Scientist: How does a small protein grip a surface that mixes acidic side chains, arginines and exposed aromatic rings? That is the problem at this site on a bacterial DUF5615 domain-containing protein.

The target sequence is: MRFVLDEDVDAKAVGSLLRRRGHECWSIVEAGLGGSDDDEVAIYADDRGAVLITHDAEATRRRRRFTFGRHVFLRCHQLDAVALLERHLDELVRFVELRGVGVYEVARAGVSYRPPRWETD

The starting design, a 65-residue minibinder, is: GKKVPITVEHDGYTKTVEVEPKNTLKNKLAIAELFKFLDSLLESGIASDEEVDRNVKQLKEFLQQ

Modelled complex:
């Protein structure tokens, strides 16, 4: 699976984990998009067929209404991201493959999915 | 392809962008400008959550063409 790491994600630690698990990943900074607005970052990841990973709760709430692709929220402190993903990454990948477009939250208890807000018909 | 204008109108406020069939990146960027416009109407209290969600649904359905 392909992942793009938002600026608030530890690109070295999280990136190393994802690559060891057989996934492709890069940071928004490596892409030359440091300082870009949240919409541009989301569109970039989606255009590349990648899942965006962030620690930003407000950006995550925005993606539920104004959705571009697949968006992962890591509900943890930045220093805990690797441990959290080591625990839940396989489940996260299965959820993304099953559900597709929308928001995924990774928390201590597990993975949850929220469809785009406008799909509640 | 030809350029197609998309206009969102609410309570006298309007925003227009241009999209091109088959240019998915340009279209996503154009739709994002309409999303920013809708968000500003929501934040200012001019539009309700339901009105914004309805417009987003219509825009996403257009983008999927």
């Amino acid at each position: 699976m392909r992942f793009v790491l938002d600026e608030d994600v530890d690109a070295k630690a999280v990136g190393s984990l994802l690559r060891r698990r057989g996934h492709e990943c890069w940071s928004i900074v490596e892409a030359g998009l440091g300082g870009s607005d949240d919409d541009e970052v989301a569109i970039y990841a989606d255009d590349r067929g990648a899942v965006l990973i962030t620690h930003d709760a407000e950006a995550t709430r925005r993606r539920r209404r104004f959705t571009f692709g697949r968006h992962v929220f890591l509900r943890c402190h930045q220093l805990d991201a690797v441990a959290l993903l080591e625990r839940h990454l396989d489940e996260l990948v299965r959820f993304v493959e099953l559900r597709g477009v929308g928001v995924y939250e990774v928390a201590r208890a597990g993975v949850s999915y929220r469809p785009p807000r406008w799909e509640t018909d | 392809g030809k350029k197609v204008p998309i206009t969102v109108e609410h309570d006298g406020y309007t925003k227009t962008v241009e999209v091109e069939p088959k240019n998915t990146l340009k279209n996503k960027l154009a739709i994002a400008e309409l999303f920013k416009f809708l968000d500003s109407l929501l934040e200012s209290g001019i539009a309700s959550d339901e009105e914004v969600d309805r417009n987003v649904k219509q825009l996403k359905e257009f983008l999927q063409q």

Colleague: It has to cover greasy groups while giving nearby charges suitable partners. The binder's first helix runs past the target's Asp46, Asp47 and Ile43 toward Phe66 and Phe68, while its second faces Arg65, Arg117 and Trp118. All structures and binding outcomes here are computed, with no measured affinities behind them.

Scientist: What happens when the binder's Phe35 goes to Val?

Colleague: That is predicted to weaken binding. Phe35, in the first helix, lies against the target's Phe66 and Phe68, whereas valine reaches only Phe66 and is probably too short to cover both. The binder's Asp39 also trades its salt bridge with Arg62 for one with Arg65. The starting design stays.

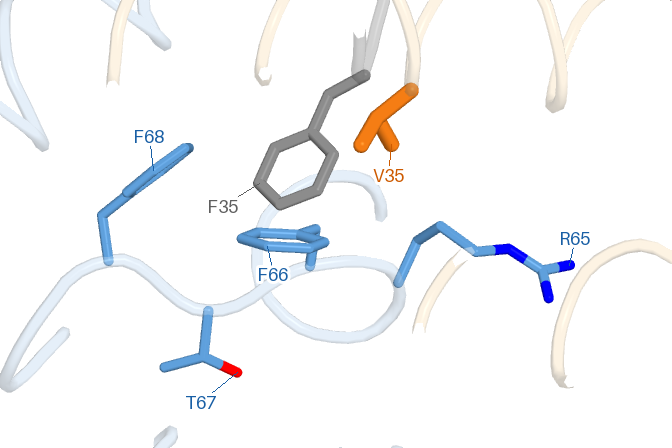
Phe35 to Val beside the target's Phe66 and Phe68, with the old side chain gray, the new one orange and target residues blue. Dashes in these pictures mark polar contacts in a single prediction; only those that persist from model to model count as bonds in the text.

Scientist: And Lys60 to His, in the binder's second helix?

Colleague: It outperforms the start in silico and is carried forward. Lysine touches the target's Trp118 and hydrogen bonds to the backbone of Thr67, while histidine keeps only the Trp118 contact. A compact ring may suit the tryptophan, though the contacts alone don't explain the gain.

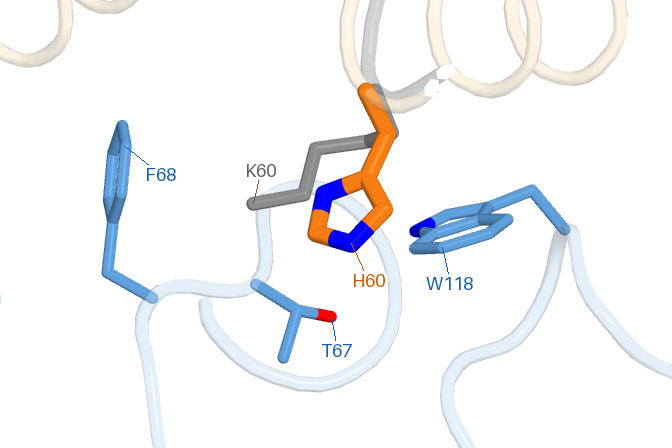
Lys60 to His, with the target's Thr67, Phe68 and Trp118.

Scientist: What does Ala32 to Asn do in the first helix?

Colleague: It is predicted to stabilize the complex, so it joins the best design so far. Alanine touches only the target's Phe68 at this stage, and asparagine extends to its Asp39 and Ile43 too. A small amide plausibly fits this border between acidic and greasy surface. The binder's Thr24 and Lys28 also gain polar links to Asp47, while its Lys36 loses its salt bridges.

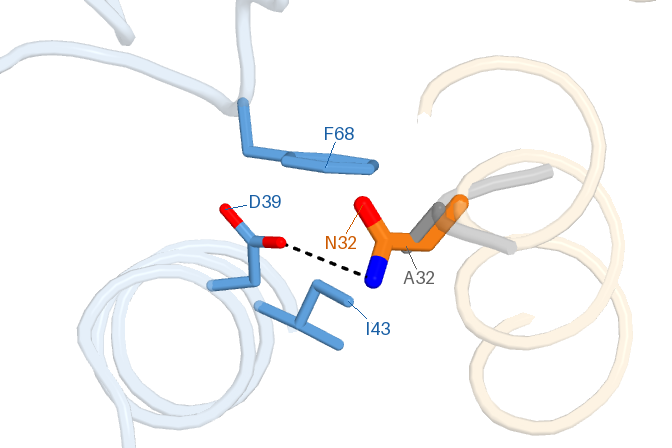
Ala32 to Asn, with the target's Asp39, Ile43 and Phe68.

Scientist: Suppose the binder's Leu29 goes to Phe.

Colleague: Predicted binding is essentially unchanged. Leucine already rests against the target's Ile43, and the ring adds a contact with Glu40 to no evident benefit. Leucine stays.

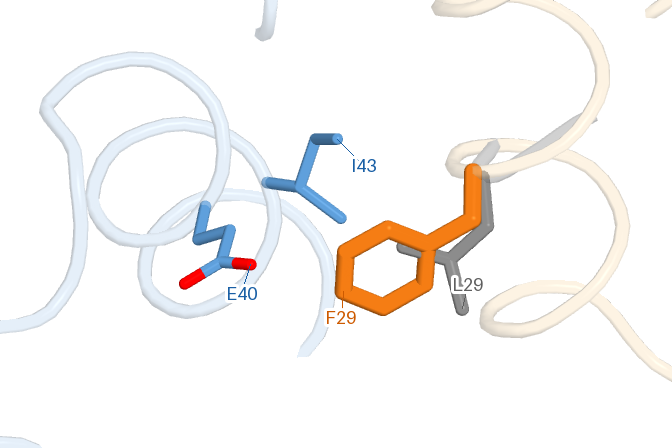
Leu29 to Phe, with the target's Glu40 and Ile43.

Scientist: How about Leu25 to Met, a turn earlier in that helix?

Colleague: The two perform about equally in silico, so the substitution is dropped. Leucine touches the target's Asp47. Methionine also reaches Ile43 and Tyr44 and makes a backbone hydrogen bond to Asp47, so more contact need not mean a better design.

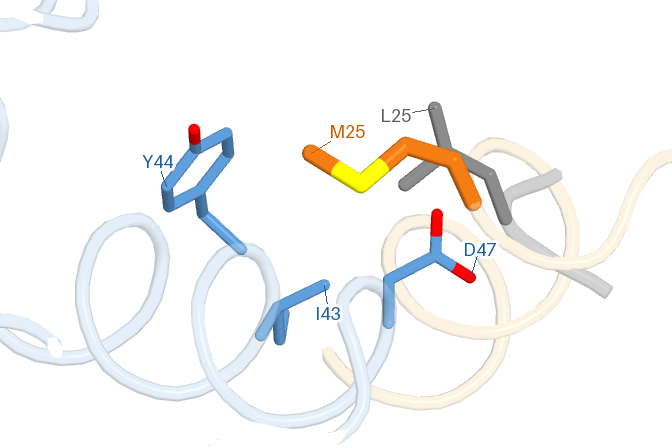
Leu25 to Met, with the target's Ile43, Tyr44 and Asp47.

Scientist: What comes of changing the binder's Asn32 to Gln?

Colleague: It is predicted to weaken binding greatly, and Asn32 is retained. Glutamine still meets the target's Asp39 and Ile43 but loses Phe68, and the binder's Thr24 and Lys28 lose their links to Asp47. The amide is the same, so the extra methylene probably disturbs how the helix sits.

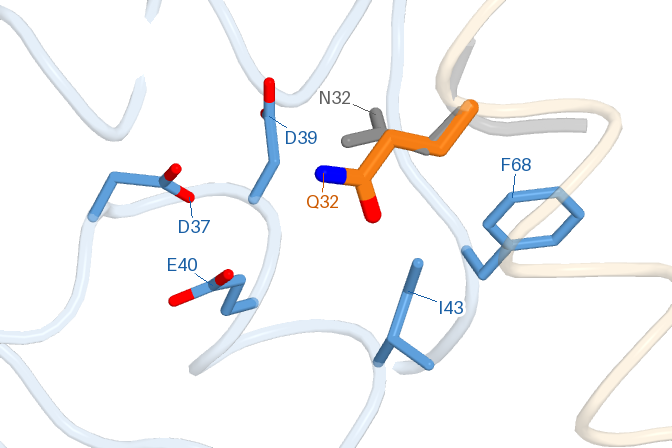
Asn32 to Gln, with the target's Asp39, Ile43 and Phe68.

Scientist: And the binder's Phe35 to Tyr?

Colleague: Tyrosine is predicted to strengthen binding and becomes part of the best design so far. It keeps the ring against the target's Phe66 and Phe68, and the binder's His60 now touches Val101. No hydrogen bond appears for the hydroxyl, so the source of the gain is uncertain.

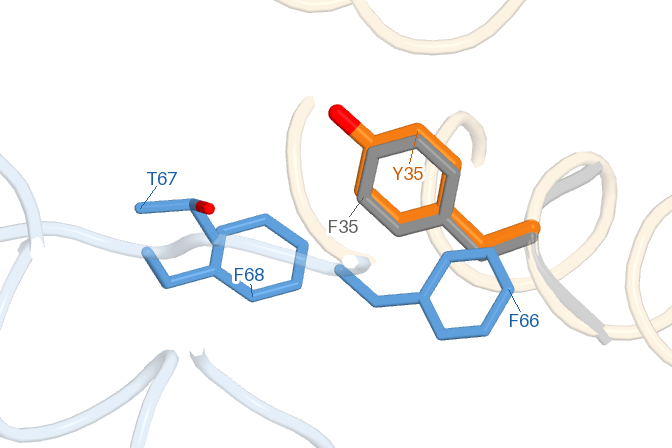
Phe35 to Tyr, with the target's Phe66, Thr67 and Phe68.

Scientist: What about the binder's own Asp39 to Tyr?

Colleague: That underperforms badly in silico and is set aside. This first-helix aspartate pairs with the target's Arg62 and touches Phe66. With tyrosine there is no reliable placement of the binder, so new contacts can't be read. Lost charge, added bulk or both could be responsible.

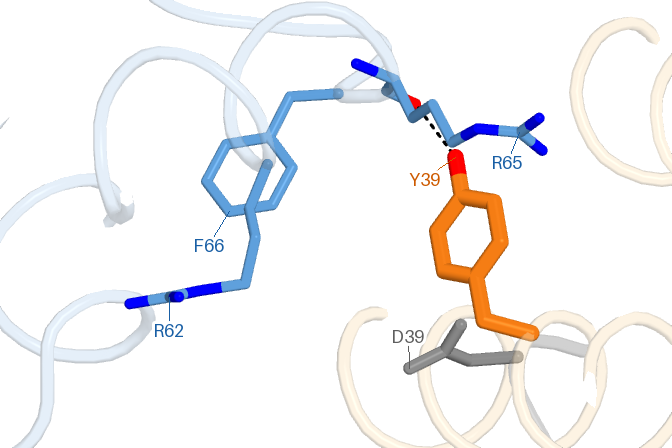
The binder's Asp39 to Tyr, with the target's Arg62, Arg65 and Phe66.

Scientist: The next trial combines Thr24 to Lys, Leu25 to Tyr and Leu29 to Phe in the binder. How does it fare?

Colleague: Together they are predicted to stabilize the complex, and all three are carried forward. Lys24 gives up threonine's hydrogen bond to the target's Asp47 and finds no lasting partner. Tyr25 touches Ile43 as well as Asp47, and Phe29 spans Glu40 and Ile43. Fuller cover of Ile43 may help, but Phe29 alone made no difference earlier, and no single substitution can be credited.

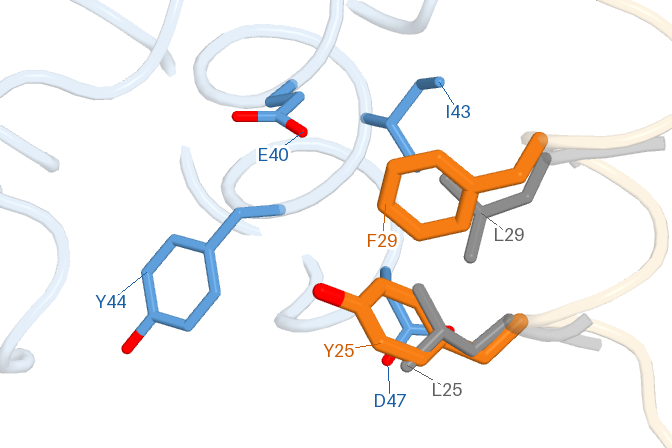
Leu25 to Tyr and Leu29 to Phe, with the target's Glu40, Ile43, Tyr44 and Asp47.

Scientist: What if the binder's Lys28 goes to Leu?

Colleague: The complex is predicted to be strongly destabilized, so lysine stays. Its carbon chain lies along the target's Ile43 and Phe68, while its charged tip pairs with Asp46 and Asp47. Leucine touches the same residues but cannot form salt bridges, which likely leaves those acids covered without a partner.

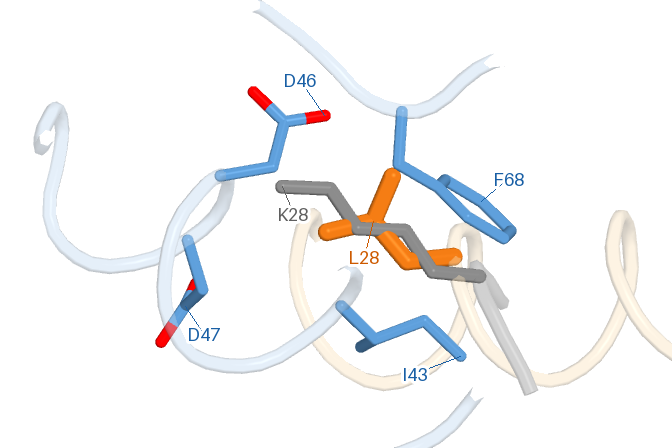
Lys28 to Leu, with the target's Ile43, Asp46, Asp47 and Phe68.

Scientist: And Lys36 to Trp, further along that helix?

Colleague: There is no clear change in predicted binding. Lysine only grazes the target's Asp39 and Arg62. Tryptophan hydrogen bonds to that aspartate and leans on the arginine, yet brings no net advantage and isn't adopted.

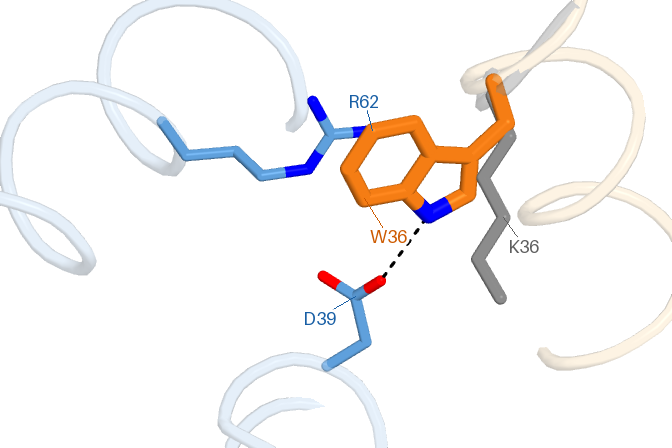
Lys36 to Trp, with the target's Asp39 and Arg62.

Scientist: How do Tyr35 to Phe, Asp39 to Trp and Lys57 to Leu do together in the binder?

Colleague: They underperform the best design so far by a wide margin in silico, and none is kept. Phe35 still meets the target's Phe66 and Phe68, and Leu57, like lysine, touches Trp118. Trp39 retains Phe66 but loses the Arg62 salt bridge. That loss is a plausible cause, though this trial also undoes the favorable Tyr35 and cannot separate the effects.

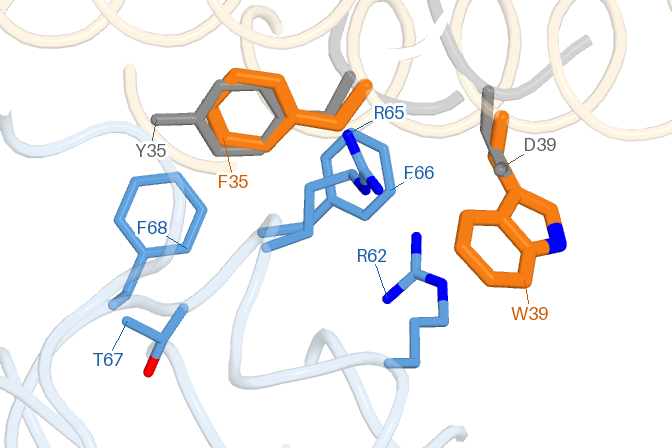
The binder's Tyr35 to Phe and Asp39 to Trp, with the target's Arg62, Phe66 and Phe68.

Scientist: What about the binder's Lys36 to Ile?

Colleague: It comes out about level in silico, and lysine remains. Both side chains just brush the target's Asp39 and Arg62. Along with the tryptophan result, that suggests this position contributes little here.

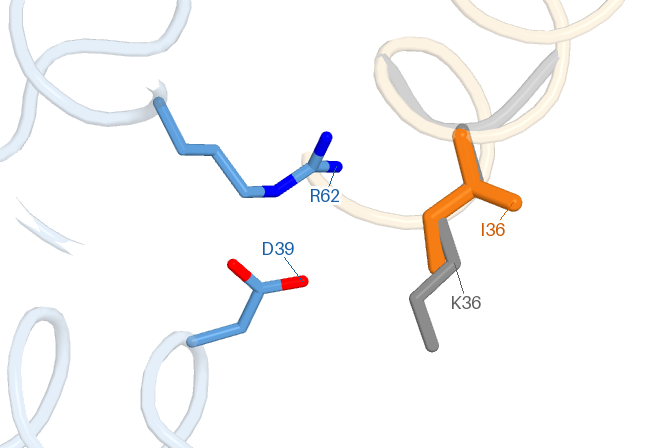
Lys36 to Ile, with the target's Asp39 and Arg62.

Scientist: Now take Asn32 to Lys, Lys36 to Glu and His60 to Lys in the binder.

Colleague: That set is predicted to weaken binding sharply and is discarded. In the best design so far, Asn32 hydrogen bonds to the target's Asp39. Lys32 loses that bond and the Phe68 contact, pairing with Asp37 instead. Glu36 brings negative charge close to the target's Asp37 and Asp39, and Lys60 loses histidine's hold on Val101 and Trp118. The whole binder shifts, so blame is hard to assign.

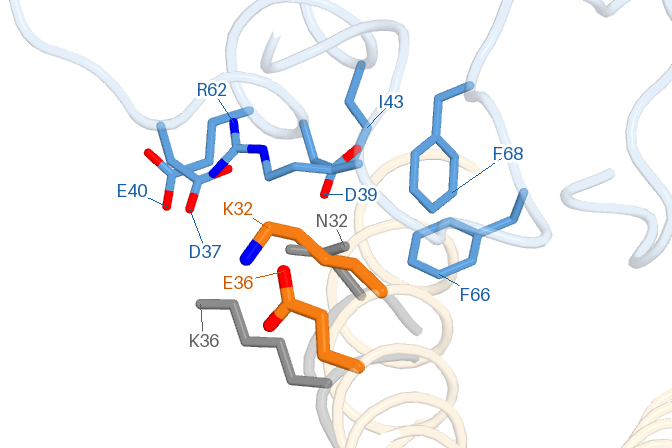
Asn32 to Lys and Lys36 to Glu, with the target's Asp37, Asp39, Ile43 and Phe68.

Scientist: And the binder's Asn32 to Leu, Asp39 to Asn and Asp49 to Tyr?

Colleague: A large destabilization of the complex is predicted, so none goes forward. Leu32 keeps asparagine's neighbors but cannot hydrogen bond to the target's Asp39. Asn39 exchanges the Arg62 salt bridge for a hydrogen bond to Arg65. In the second helix, Tyr49 merely touches Arg65, where aspartate paired with its charge. Any of these polar losses could matter.

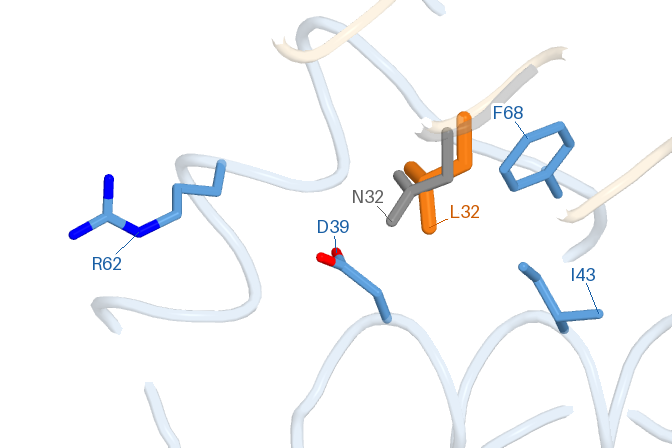
Asn32 to Leu, with the target's Asp39, Ile43, Arg62 and Phe68.

Scientist: What does Val56 to Trp do in the binder's second helix?

Colleague: It is predicted to weaken binding severely. Valine nestles among the target's Arg65, Phe66 and Trp118, while the tryptophan variant yields no trustworthy bound arrangement. The space is probably too tight for so large a ring, and valine stays.

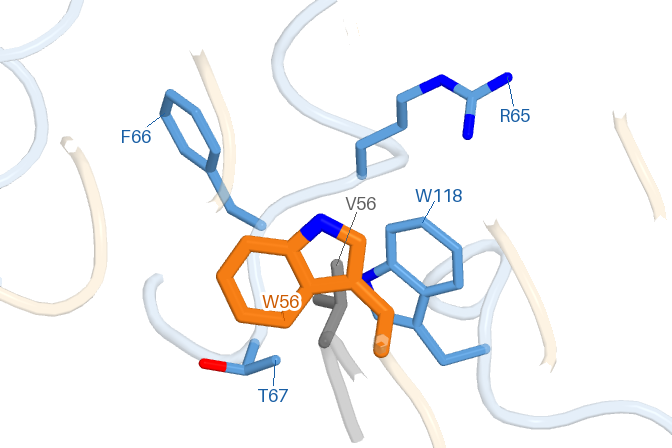
Val56 to Trp, with the target's Arg65, Phe66 and Trp118.

Scientist: And the binder's Tyr35 to Glu?

Colleague: Glutamate greatly underperforms in silico, so tyrosine is kept. Like valine earlier, it touches the target's Phe66 but loses Phe68. It also puts a charge against a nonpolar surface, where shedding water is likely costly.

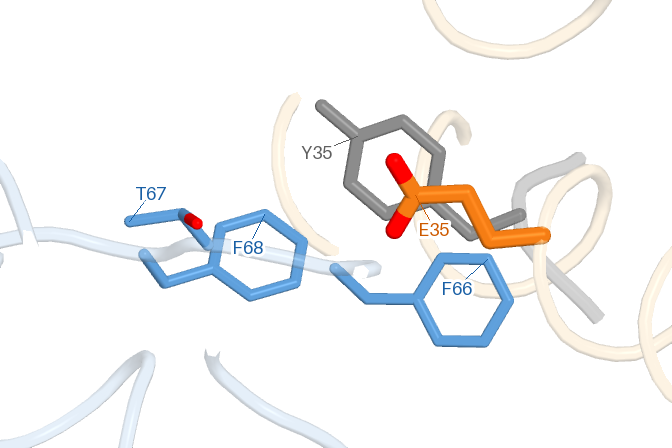
Tyr35 to Glu, with the target's Phe66, Thr67 and Phe68.

Scientist: What happens with Asn32 to Ser, Tyr35 to Trp and Val52 to Thr in the binder?

Colleague: The combination is predicted to destabilize the complex markedly and isn't kept. Ser32 retains the target's Phe68 but loses its Asp39 and Ile43. Trp35 holds both phenylalanines and adds Thr67, while Thr52, in the second helix, leaves Phe66 for Arg65. Lost packing at 32 and 52 may be responsible, but tryptophan's own effect is unknown.

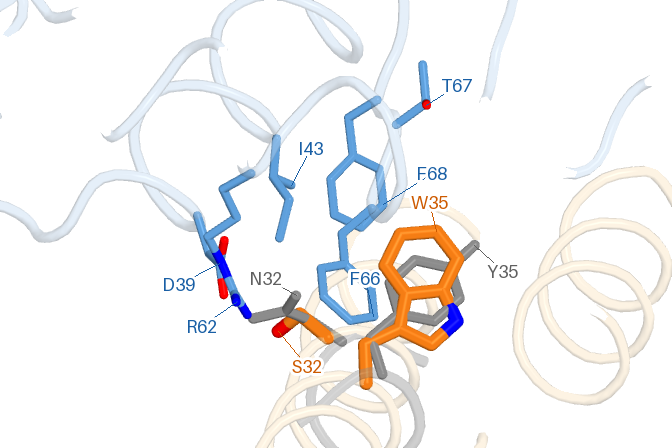
Tyr35 to Trp and Asn32 to Ser, with the target's Asp39, Ile43, Phe66, Thr67 and Phe68.

Scientist: Which design is best overall?

Colleague: The one carrying Lys24, Tyr25, Phe29, Asn32, Tyr35 and His60. It far outperforms the start in silico, and its interface is predicted with confidence.

Its sequence is: GKKVPITVEHDGYTKTVEVEPKNKYKNKFAINELYKFLDSLLESGIASDEEVDRNVKQLHEFLQQ

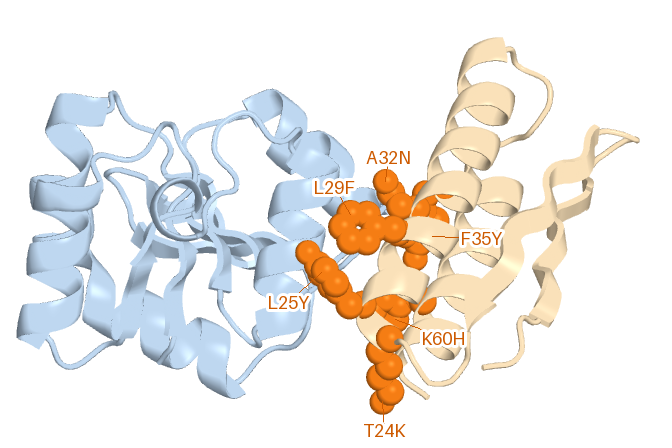
The final complex, with the target pale blue, the binder pale orange and side chains that differ from the start as orange spheres.

Scientist: So what does this target want from a binder?

Colleague: The predictions favor aromatic cover flanked by matched charges. In the binder's first helix, that means lysine at 28 for the target's Asp46 and Asp47, asparagine at 32 between its Asp39, Ile43 and Phe68, tyrosine at 35 across Phe66 and Phe68, and aspartate at 39 facing Arg62. Rings at 25 and 29 cover Ile43, though their benefit appears only in combination with Lys24.

In the second helix, they favor a compact side chain such as valine at 56 and histidine at 60 beside the target's Trp118. The binder's Asp49 and Asp53 pair with Arg65, and its Val52 and Lys57 touch Phe66 and Trp118 respectively, but none of these is tested alone. Position 36 accepts tryptophan or isoleucine without gain.

The predictions argue against removing the charge at 28, lengthening the amide at 32, putting a small or acidic residue at 35, or placing large rings at 39 or 56.